Changing a nanobody against a lysozyme inhibitor domain

The target is a C-type lysozyme inhibitor domain-containing protein from Thiolapillus brandeum.

Target sequence: MIRKGLPILALAALMGGCSAMPPARQIHYRCDNDYPLRVELDGQQARIHLHDRTLVLPRRPDMKGERYVSDDRQQLFLRKGDQAVLAVSAGHGILRCTEVP

Starting nanobody, numbered sequentially along the chain: QVQLVESGGGLVQAGGSLRLSCAVSGRTSSIFDVGWFRQAPGKEREFVAGILWSEGFPYVADSAKGRFTISRDNAKNSVYLQMDSLKPEDTALYYCAAGTSWRGGNGYSPSSYDYWGQGTQVTVSS

In silico complex, binder last:
């Protein structure tokens, strides 16, 4: 008699409710070399839409400005007024961006 | 209003290492980023590496990726360029420069930087 364990490990008994998501604020930027960015902010993270992928950067506590930094610190998005900076990967440089309508 | 003084240049054999220092003084609270540039004889000044002043976030040109590391010592208001695996092609006058604004444009251009040091020579022999 072979006894198989019952590894119901991934029992998503967390059918806990869909939490109400705060509305994301959408912002459009024009960056260096006229590179367009579309960014969605929800108070917890920034979703940054590039032409070939989307970055999701968590907000980080800081003494000034809005800071969004990946866990490995290879990606960073900063905001101040209508200005922003995006660093997509350390060693590739930064984009300096200005908000557009 | 911002002064920058480079040090740490010298003569080194290929494959060797050097650490350049940039001492930053004056109105350092106005600084957005600090960059290292280099100029070989007969060539244009080219970007090597930069660091966001407040964030300490580094960025490095493709030609230096994997060999050069930029860092900042907040306690000393200093920026360092660690250069490893040096090649004769790295021979140049190395400058540090400080930018003070969040202007859009070409963030790697020397024109984006408002204050410059006098440079430190790096010579890599075969």

Every structure and outcome here is a computer prediction, and none is a laboratory measurement.

Does changing the nanobody's phenylalanine 32 to tyrosine, serine 54 to tyrosine and serine 101 to glycine reduce binding? Yes, predicted binding falls. In the starting design, our reference, Phe32 rests on target Val85, Ser101 grazes target Arg96, and Ser54 has no steady partner. The variant has no reliable placement, so the changes cannot be judged separately, and all are dropped.

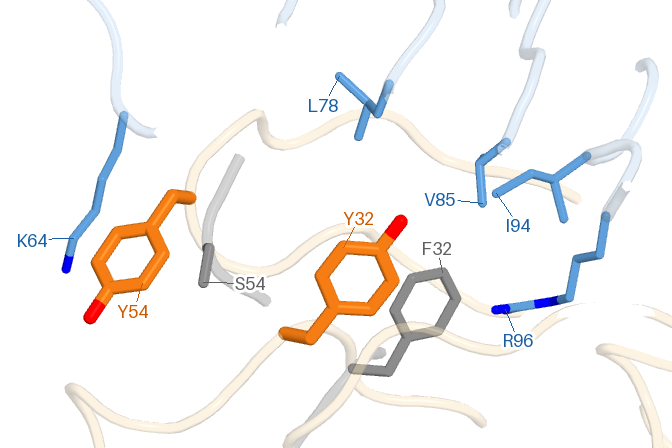
Tyrosines at binder positions 32 and 54 near target Val85, Ile94 and Arg96, with old side chains gray, new ones orange and target residues blue. Throughout, dashed lines are the polar contacts of just the one model drawn; some don't hold up in repeat predictions, and the text doesn't count them.

Is glycine 104 to alanine a stronger binder, a weaker binder or no change? A much stronger binder, as predicted. Gly104, in the CDR3 loop, only brushes target Asp32, Gln83 and Arg96, whereas alanine packs against target Cys31 and Cys97. Its methyl group probably fills a small nonpolar space while stiffening the loop. Binder Gly105 gains a backbone hydrogen bond with target Asn33, and binder Phe32 and Leu52 reach target Ile94, although binder Asp33 loses its salt bridge to target Arg96. This becomes the reference.

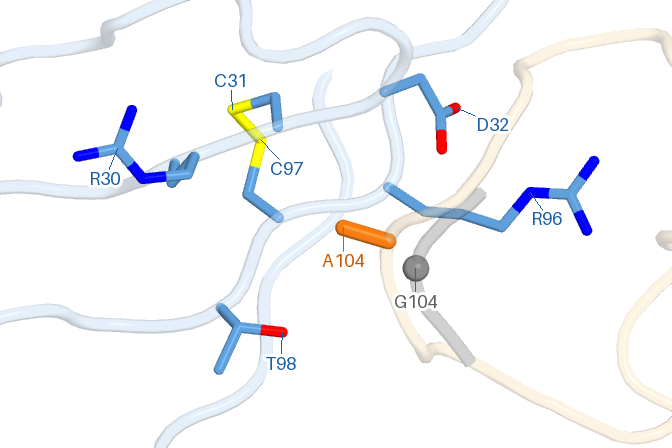
Glycine 104 to alanine, with target Cys31, Asp32, Arg96 and Cys97.

What does glycine 107 to alanine do to recognition of the target? Predicted recognition suffers. The backbone of Gly107 hydrogen-bonds to target Arg96, and alanine merely packs against that residue. The Asp33 salt bridge returns and the binder's CDR2 loop gains contacts at target Ala90 and Gly91, but binder Phe32 and Leu52 leave target Ile94. The methyl seems to shift the interface unfavorably here, so the reference stays.

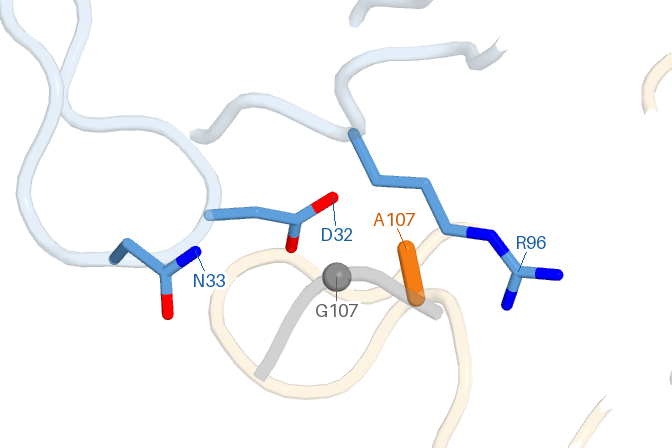
Glycine 107 to alanine, with target Asp32, Asn33 and Arg96.

How does a design with tyrosine 59 to arginine and glycine 105 to leucine compare with the reference? It probably underperforms by a wide margin. Tyr59 in CDR2 lies against target Gly93 and Ile94, while Gly105 bonds through its backbone to target Asp32 and Asn33. The variant finds no convincing pose. Replacing a ring with a charge or crowding a close backbone approach could each be responsible, and neither change is kept.

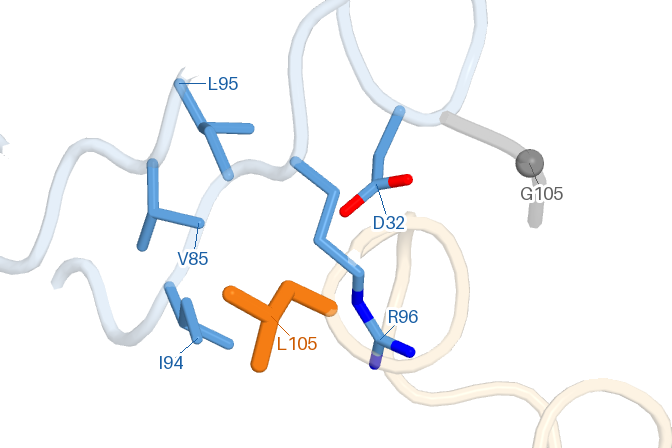
Glycine 105 to leucine, overlaid on the earlier pose near target Asp32, Ile94 and Arg96.

Do aspartate 33 to leucine, glycine 107 to alanine and tyrosine 113 to phenylalanine improve recognition? Yes, predicted recognition improves. Ala107 now gives up glycine's bond to target Arg96 to pack on target Asp32 and make a backbone hydrogen bond to target Asn33. Binder Arg103 bonds to Arg96 instead. Target Ile94 loses binder Phe32 but gains Phe57 and a light touch from Leu33, whose predecessor had no steady contact. Position 113 stays clear of the target. Since Ala107 alone did worse, its effect apparently depends on the accompanying changes. All three enter the reference.

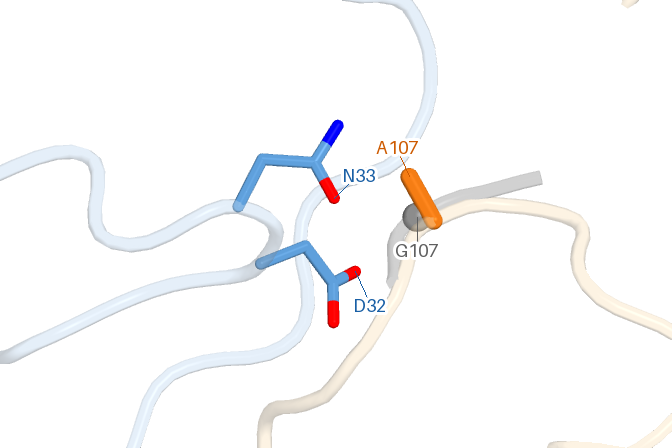
Glycine 107 to alanine, with target Asp32 and Asn33.

Do tryptophan 102 to leucine and alanine 107 to glycine reduce binding? Yes, predicted binding drops sharply. Trp102 in CDR3 spreads over target Leu78, Arg79, Lys80, Gln83, Ala84 and Val85, while leucine reaches only Lys80 and Gln83. Gly107 returns from target Asp32 and Asn33 to Arg96, and binder Arg103 loses its bond there. The lost ring coverage is a plausible cause, though the reversal may contribute. The reference stands.

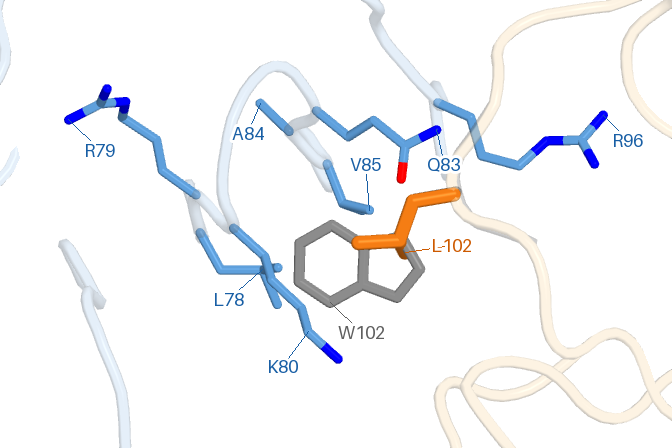
Tryptophan 102 to leucine, with target Leu78 through Lys80 and Gln83 through Val85.

Do serine 101 to valine and tyrosine 108 to threonine make a stronger binder, a weaker one or no difference? The prediction is a much weaker binder. Ser101 only skims target Arg96, but Tyr108 hydrogen-bonds to the backbone of target Ile94. Threonine is probably too short to do the same, though with no dependable pose, valine cannot be cleared. Both are discarded.

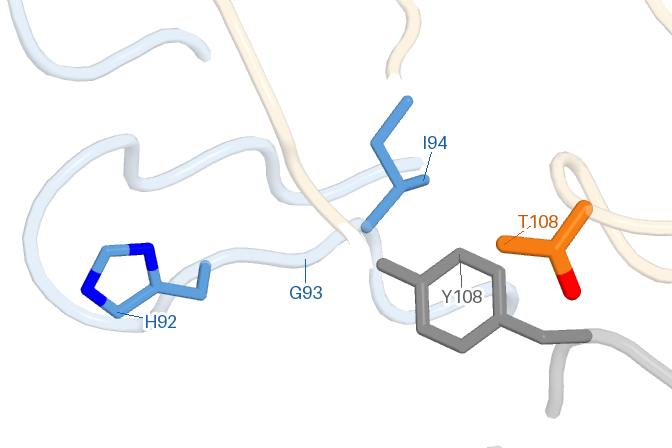
Tyrosine 108 to threonine, with target His92, Gly93 and Ile94.

How do alanine 107 to leucine and serine 112 to aspartate affect recognition? It suffers badly in the prediction. Ala107 sits against target Asp32 and Asn33, and Ser112 hydrogen-bonds to target Arg96. Aspartate might seem a natural partner for arginine, yet the variant has no settled position. Leucine may be too bulky, or aspartate may have the wrong geometry. The reference is unchanged.

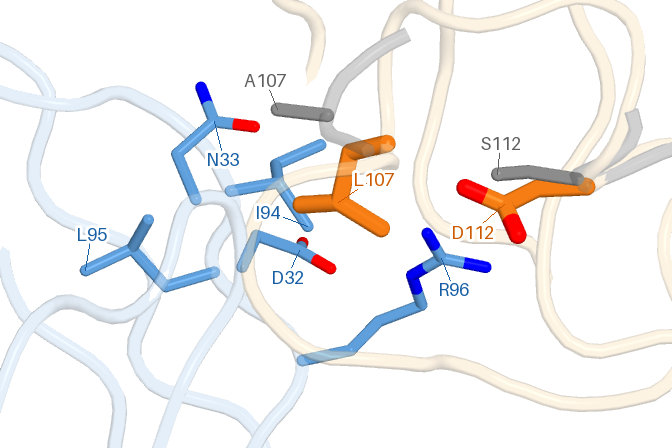
Alanine 107 to leucine and serine 112 to aspartate, overlaid on the earlier pose near target Asp32, Asn33 and Arg96.

How does a step with phenylalanine 32 to leucine, arginine 103 to lysine and alanine 107 to leucine measure up? It probably falls far below the reference. Phe32 packs on target Val85 and Arg96, Arg103 bonds to Arg96 through its backbone, and Ala107 meets target Asp32 and Asn33. No trustworthy pose emerges. Leu107, shared with the previous step, is a suspect but is not isolated. Nothing carries forward.

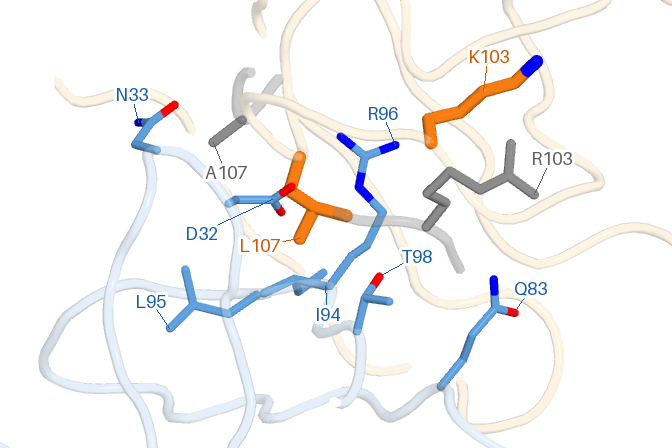
Alanine 107 to leucine and arginine 103 to lysine, overlaid on the earlier pose near target Asp32, Asn33 and Arg96.

Do phenylalanine 57 to tyrosine and tryptophan 102 to leucine improve recognition? No, predicted recognition worsens greatly. Phe57 in CDR2 nestles among target Gln74, Leu76, Ala87, Val88, Ser89 and Ile94, and Trp102 covers the patch around target Leu78 and Val85. With both rings altered, the binder cannot be placed with confidence. Leucine's smaller reach may matter again, and both changes are dropped.

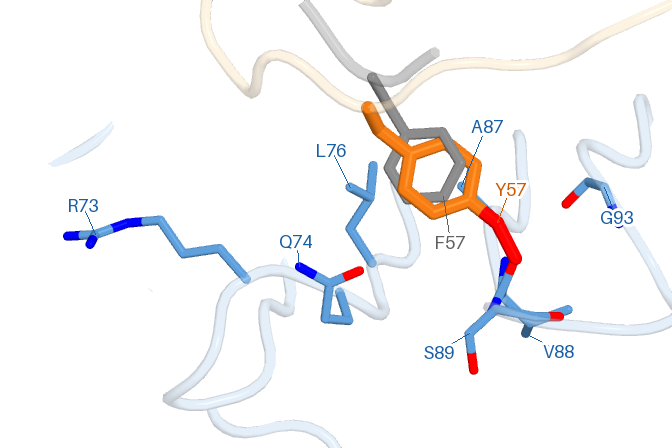
Phenylalanine 57 to tyrosine, with target Gln74, Leu76, Ala87, Val88 and Ser89.

Do phenylalanine 32 to leucine and glycine 99 to alanine reduce binding? No, they increase predicted binding. Leu32 in CDR1 keeps phenylalanine's contacts with target Val85 and Arg96, so a ring appears unnecessary here. Position 99 has no steady target contact either way. The contacts do not explain the gain, though alanine might steady the base of CDR3. The pair joins the reference.

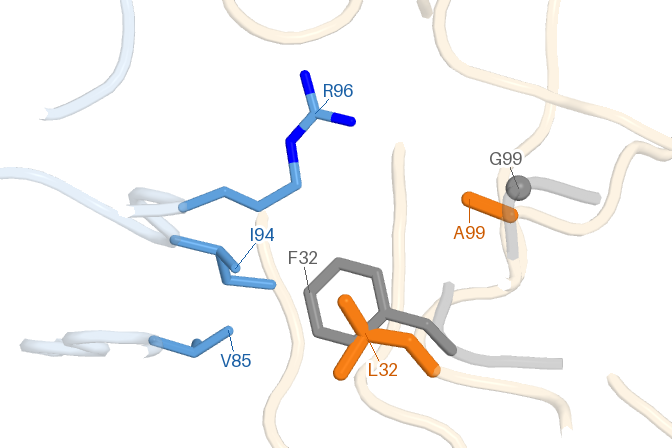
Phenylalanine 32 to leucine and glycine 99 to alanine, with target Val85, Ile94 and Arg96.

Where do leucine 32 to glutamine and serine 112 to asparagine belong: stronger, weaker or unchanged? Far weaker, by prediction, with no credible pose. Glutamine puts a polar group where Leu32 packs on target Val85 and Arg96, and asparagine lengthens the side chain that hydrogen-bonds to Arg96. Either could spoil the fit, and the reference stays.

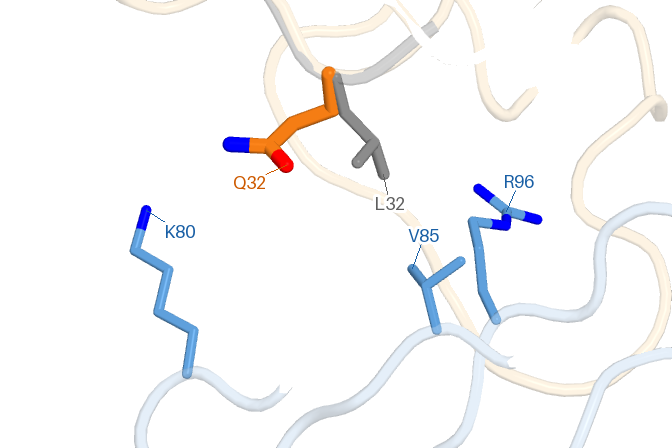
Leucine 32 to glutamine, overlaid on the earlier pose near target Lys80, Val85 and Arg96.

What is the effect of tyrosine 108 to phenylalanine on recognition? Predicted recognition suffers severely. Tyr108 both packs on target Ile94 and hydrogen-bonds to its backbone. Phenylalanine removes only the hydroxyl, yet the binder no longer has a reliable pose. Because this change stands alone, it strongly suggests that the hydrogen bond anchors the loop. Tyrosine stays.

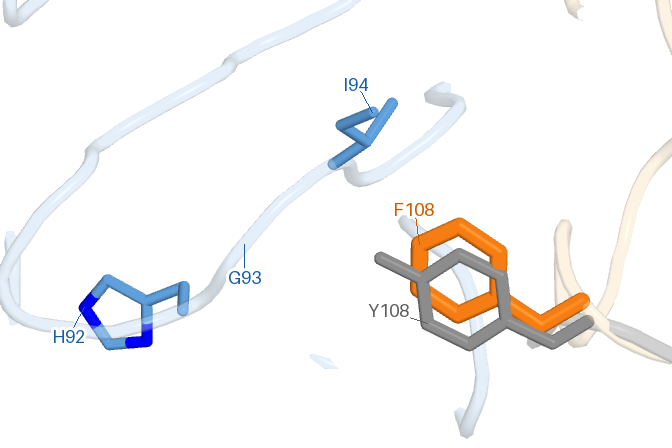
Tyrosine 108 to phenylalanine, overlaid on the earlier pose near target His92, Gly93 and Ile94.

How do tryptophan 102 to leucine and alanine 104 to glycine compare with the reference? They probably do much worse. The step removes the broad ring on the target's Leu78 and Val85 patch and the methyl against target Cys31 and Cys97, where Ala104 also makes a backbone bond to target Thr98. The placement becomes uncertain, consistent with earlier results at both positions, and neither change is kept.

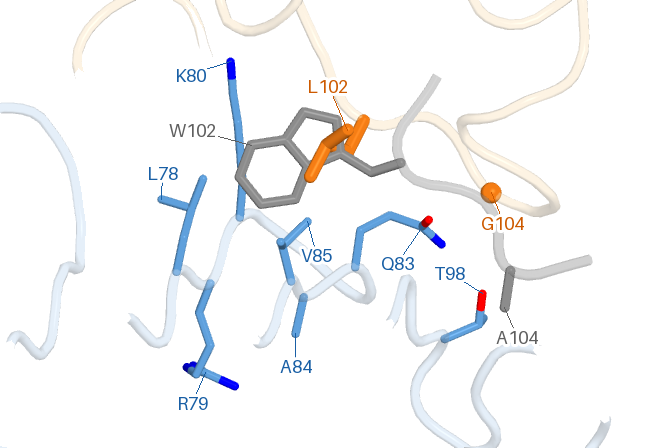
Tryptophan 102 to leucine and alanine 104 to glycine, with target Leu78, Lys80, Val85 and Thr98.

Do arginine 103 to glutamine, glycine 105 to asparagine and alanine 107 to glycine improve recognition? No, it is predicted to be far worse, with no clear pose. All three original residues use their backbones to bond to the target, Arg103 to Arg96, Gly105 to Asp32 and Asn33, and Ala107 to Asn33. New side chains could break those bonds indirectly by reshaping the loop. The reference holds.

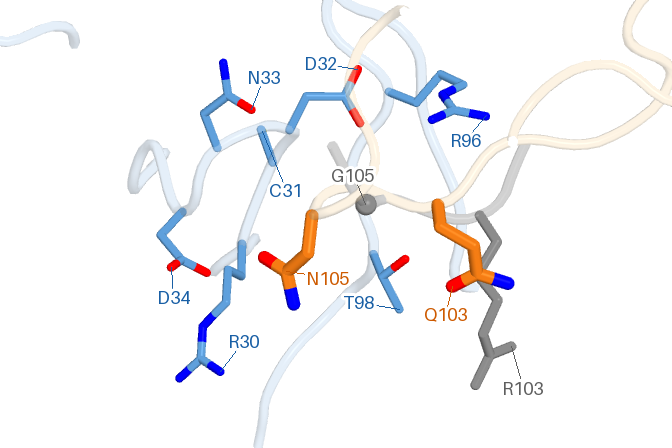
Arginine 103 to glutamine and glycine 105 to asparagine, overlaid on the earlier pose near target Asp32, Asn33 and Arg96.

Do leucine 32 to threonine and phenylalanine 57 to tyrosine reduce binding? Yes, predicted binding falls steeply. Tyr57 keeps much of phenylalanine's packing and adds hydrogen bonds to the backbone of target Gln74, Val88 and Ser89. Thr32, however, loses hold of target Val85 and Arg96. The new bonds may not repay that lost packing, or burying the hydroxyl may carry its own cost. Both changes are dropped.

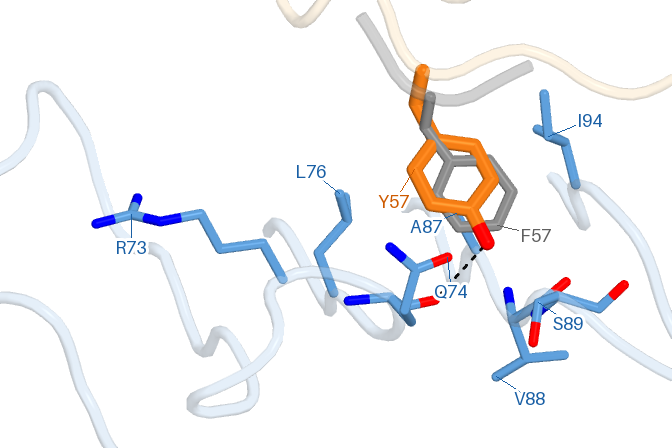
Phenylalanine 57 to tyrosine, with target Gln74, Leu76, Val88, Ser89 and Ile94.

Is the binder stronger, weaker or the same with tryptophan 102 to leucine, arginine 103 to aspartate and alanine 107 to asparagine? It is predicted to be much weaker. Of tryptophan's patch, Leu102 keeps only target Gln83. Asp103 loses the bond to target Arg96 and just grazes target Asp32 and Gln83. Asn107 still packs on Asp32 but loses target Asn33, and binder Ala104 releases target Thr98. CDR3 seems to loosen throughout, and the reference remains.

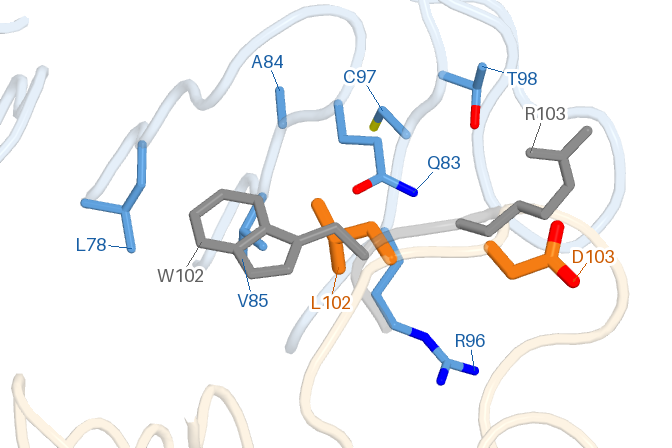
Tryptophan 102 to leucine and arginine 103 to aspartate, with target Leu78, Gln83, Val85 and Arg96.

What happens to recognition with glycine 105 to isoleucine, alanine 107 to arginine and tyrosine 108 to glutamate? Predicted recognition suffers heavily, and no firm pose is found. Large side chains replace the small ones beside target Asp32 and Asn33, and a charge replaces the ring and hydroxyl at target Ile94. Any of these could disrupt the loop, and none is kept.

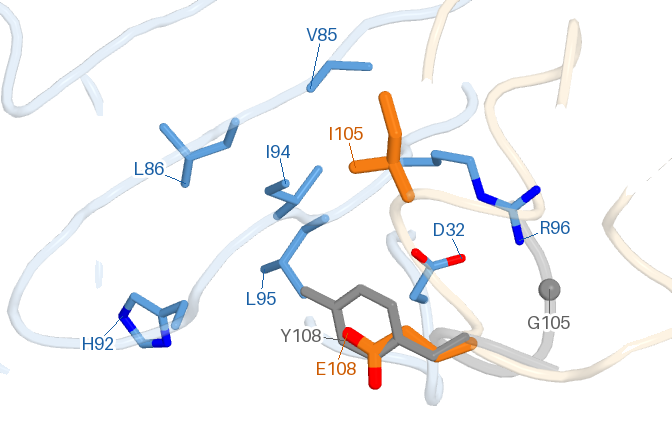
Glycine 105 to isoleucine and tyrosine 108 to glutamate, overlaid on the earlier pose near target Asp32, Ile94 and Arg96.

The best design overall is the standing reference, with Leu32, Leu33, Ala99, Ala104, Ala107 and Phe113. It has a confidently modelled interface and is predicted to bind far better than the start.

Final sequence: QVQLVESGGGLVQAGGSLRLSCAVSGRTSSILLVGWFRQAPGKEREFVAGILWSEGFPYVADSAKGRFTISRDNAKNSVYLQMDSLKPEDTALYYCAAATSWRAGNAYSPSSFDYWGQGTQVTVSS

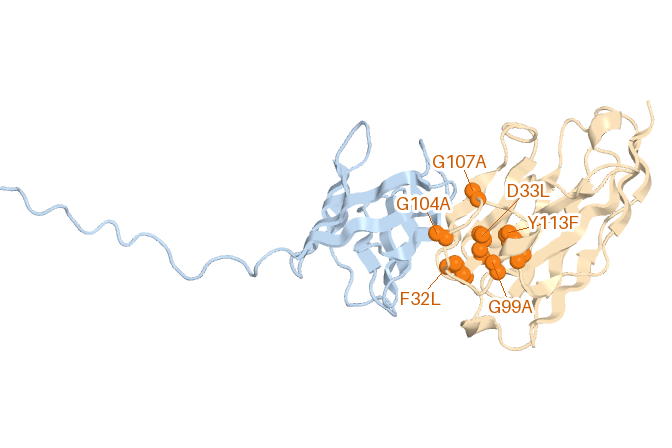
The final complex, with the target pale blue, the binder pale orange and side chains that differ from the start as orange spheres.

For this target, the predictions favor a closely fitted CDR3. The clearest evidence supports alanine at binder position 104, against target Cys31 and Cys97, and tyrosine at 108, whose hydroxyl reaches the backbone of target Ile94. Combined changes also point to broad Trp102 over target Leu78 and Val85, small Gly105 and Ala107 beside target Asp32 and Asn33, and Arg103 and Ser112 at target Arg96. Ala107 is favored only alongside Leu33 and Phe113.

Outside that loop, the predictions favor nonpolar packing, with binder Leu32 on target Val85, Phe57 by target Leu76 and Ala87, and Leu52 and Tyr59 on target Ile94. Binder Glu55 adds a salt bridge to target Arg67, though no step tests it. The changes to avoid are removing the hydroxyl at 108 and, less certainly because they came with others, shrinking 102, enlarging 105 or 107 further, and making 32 polar.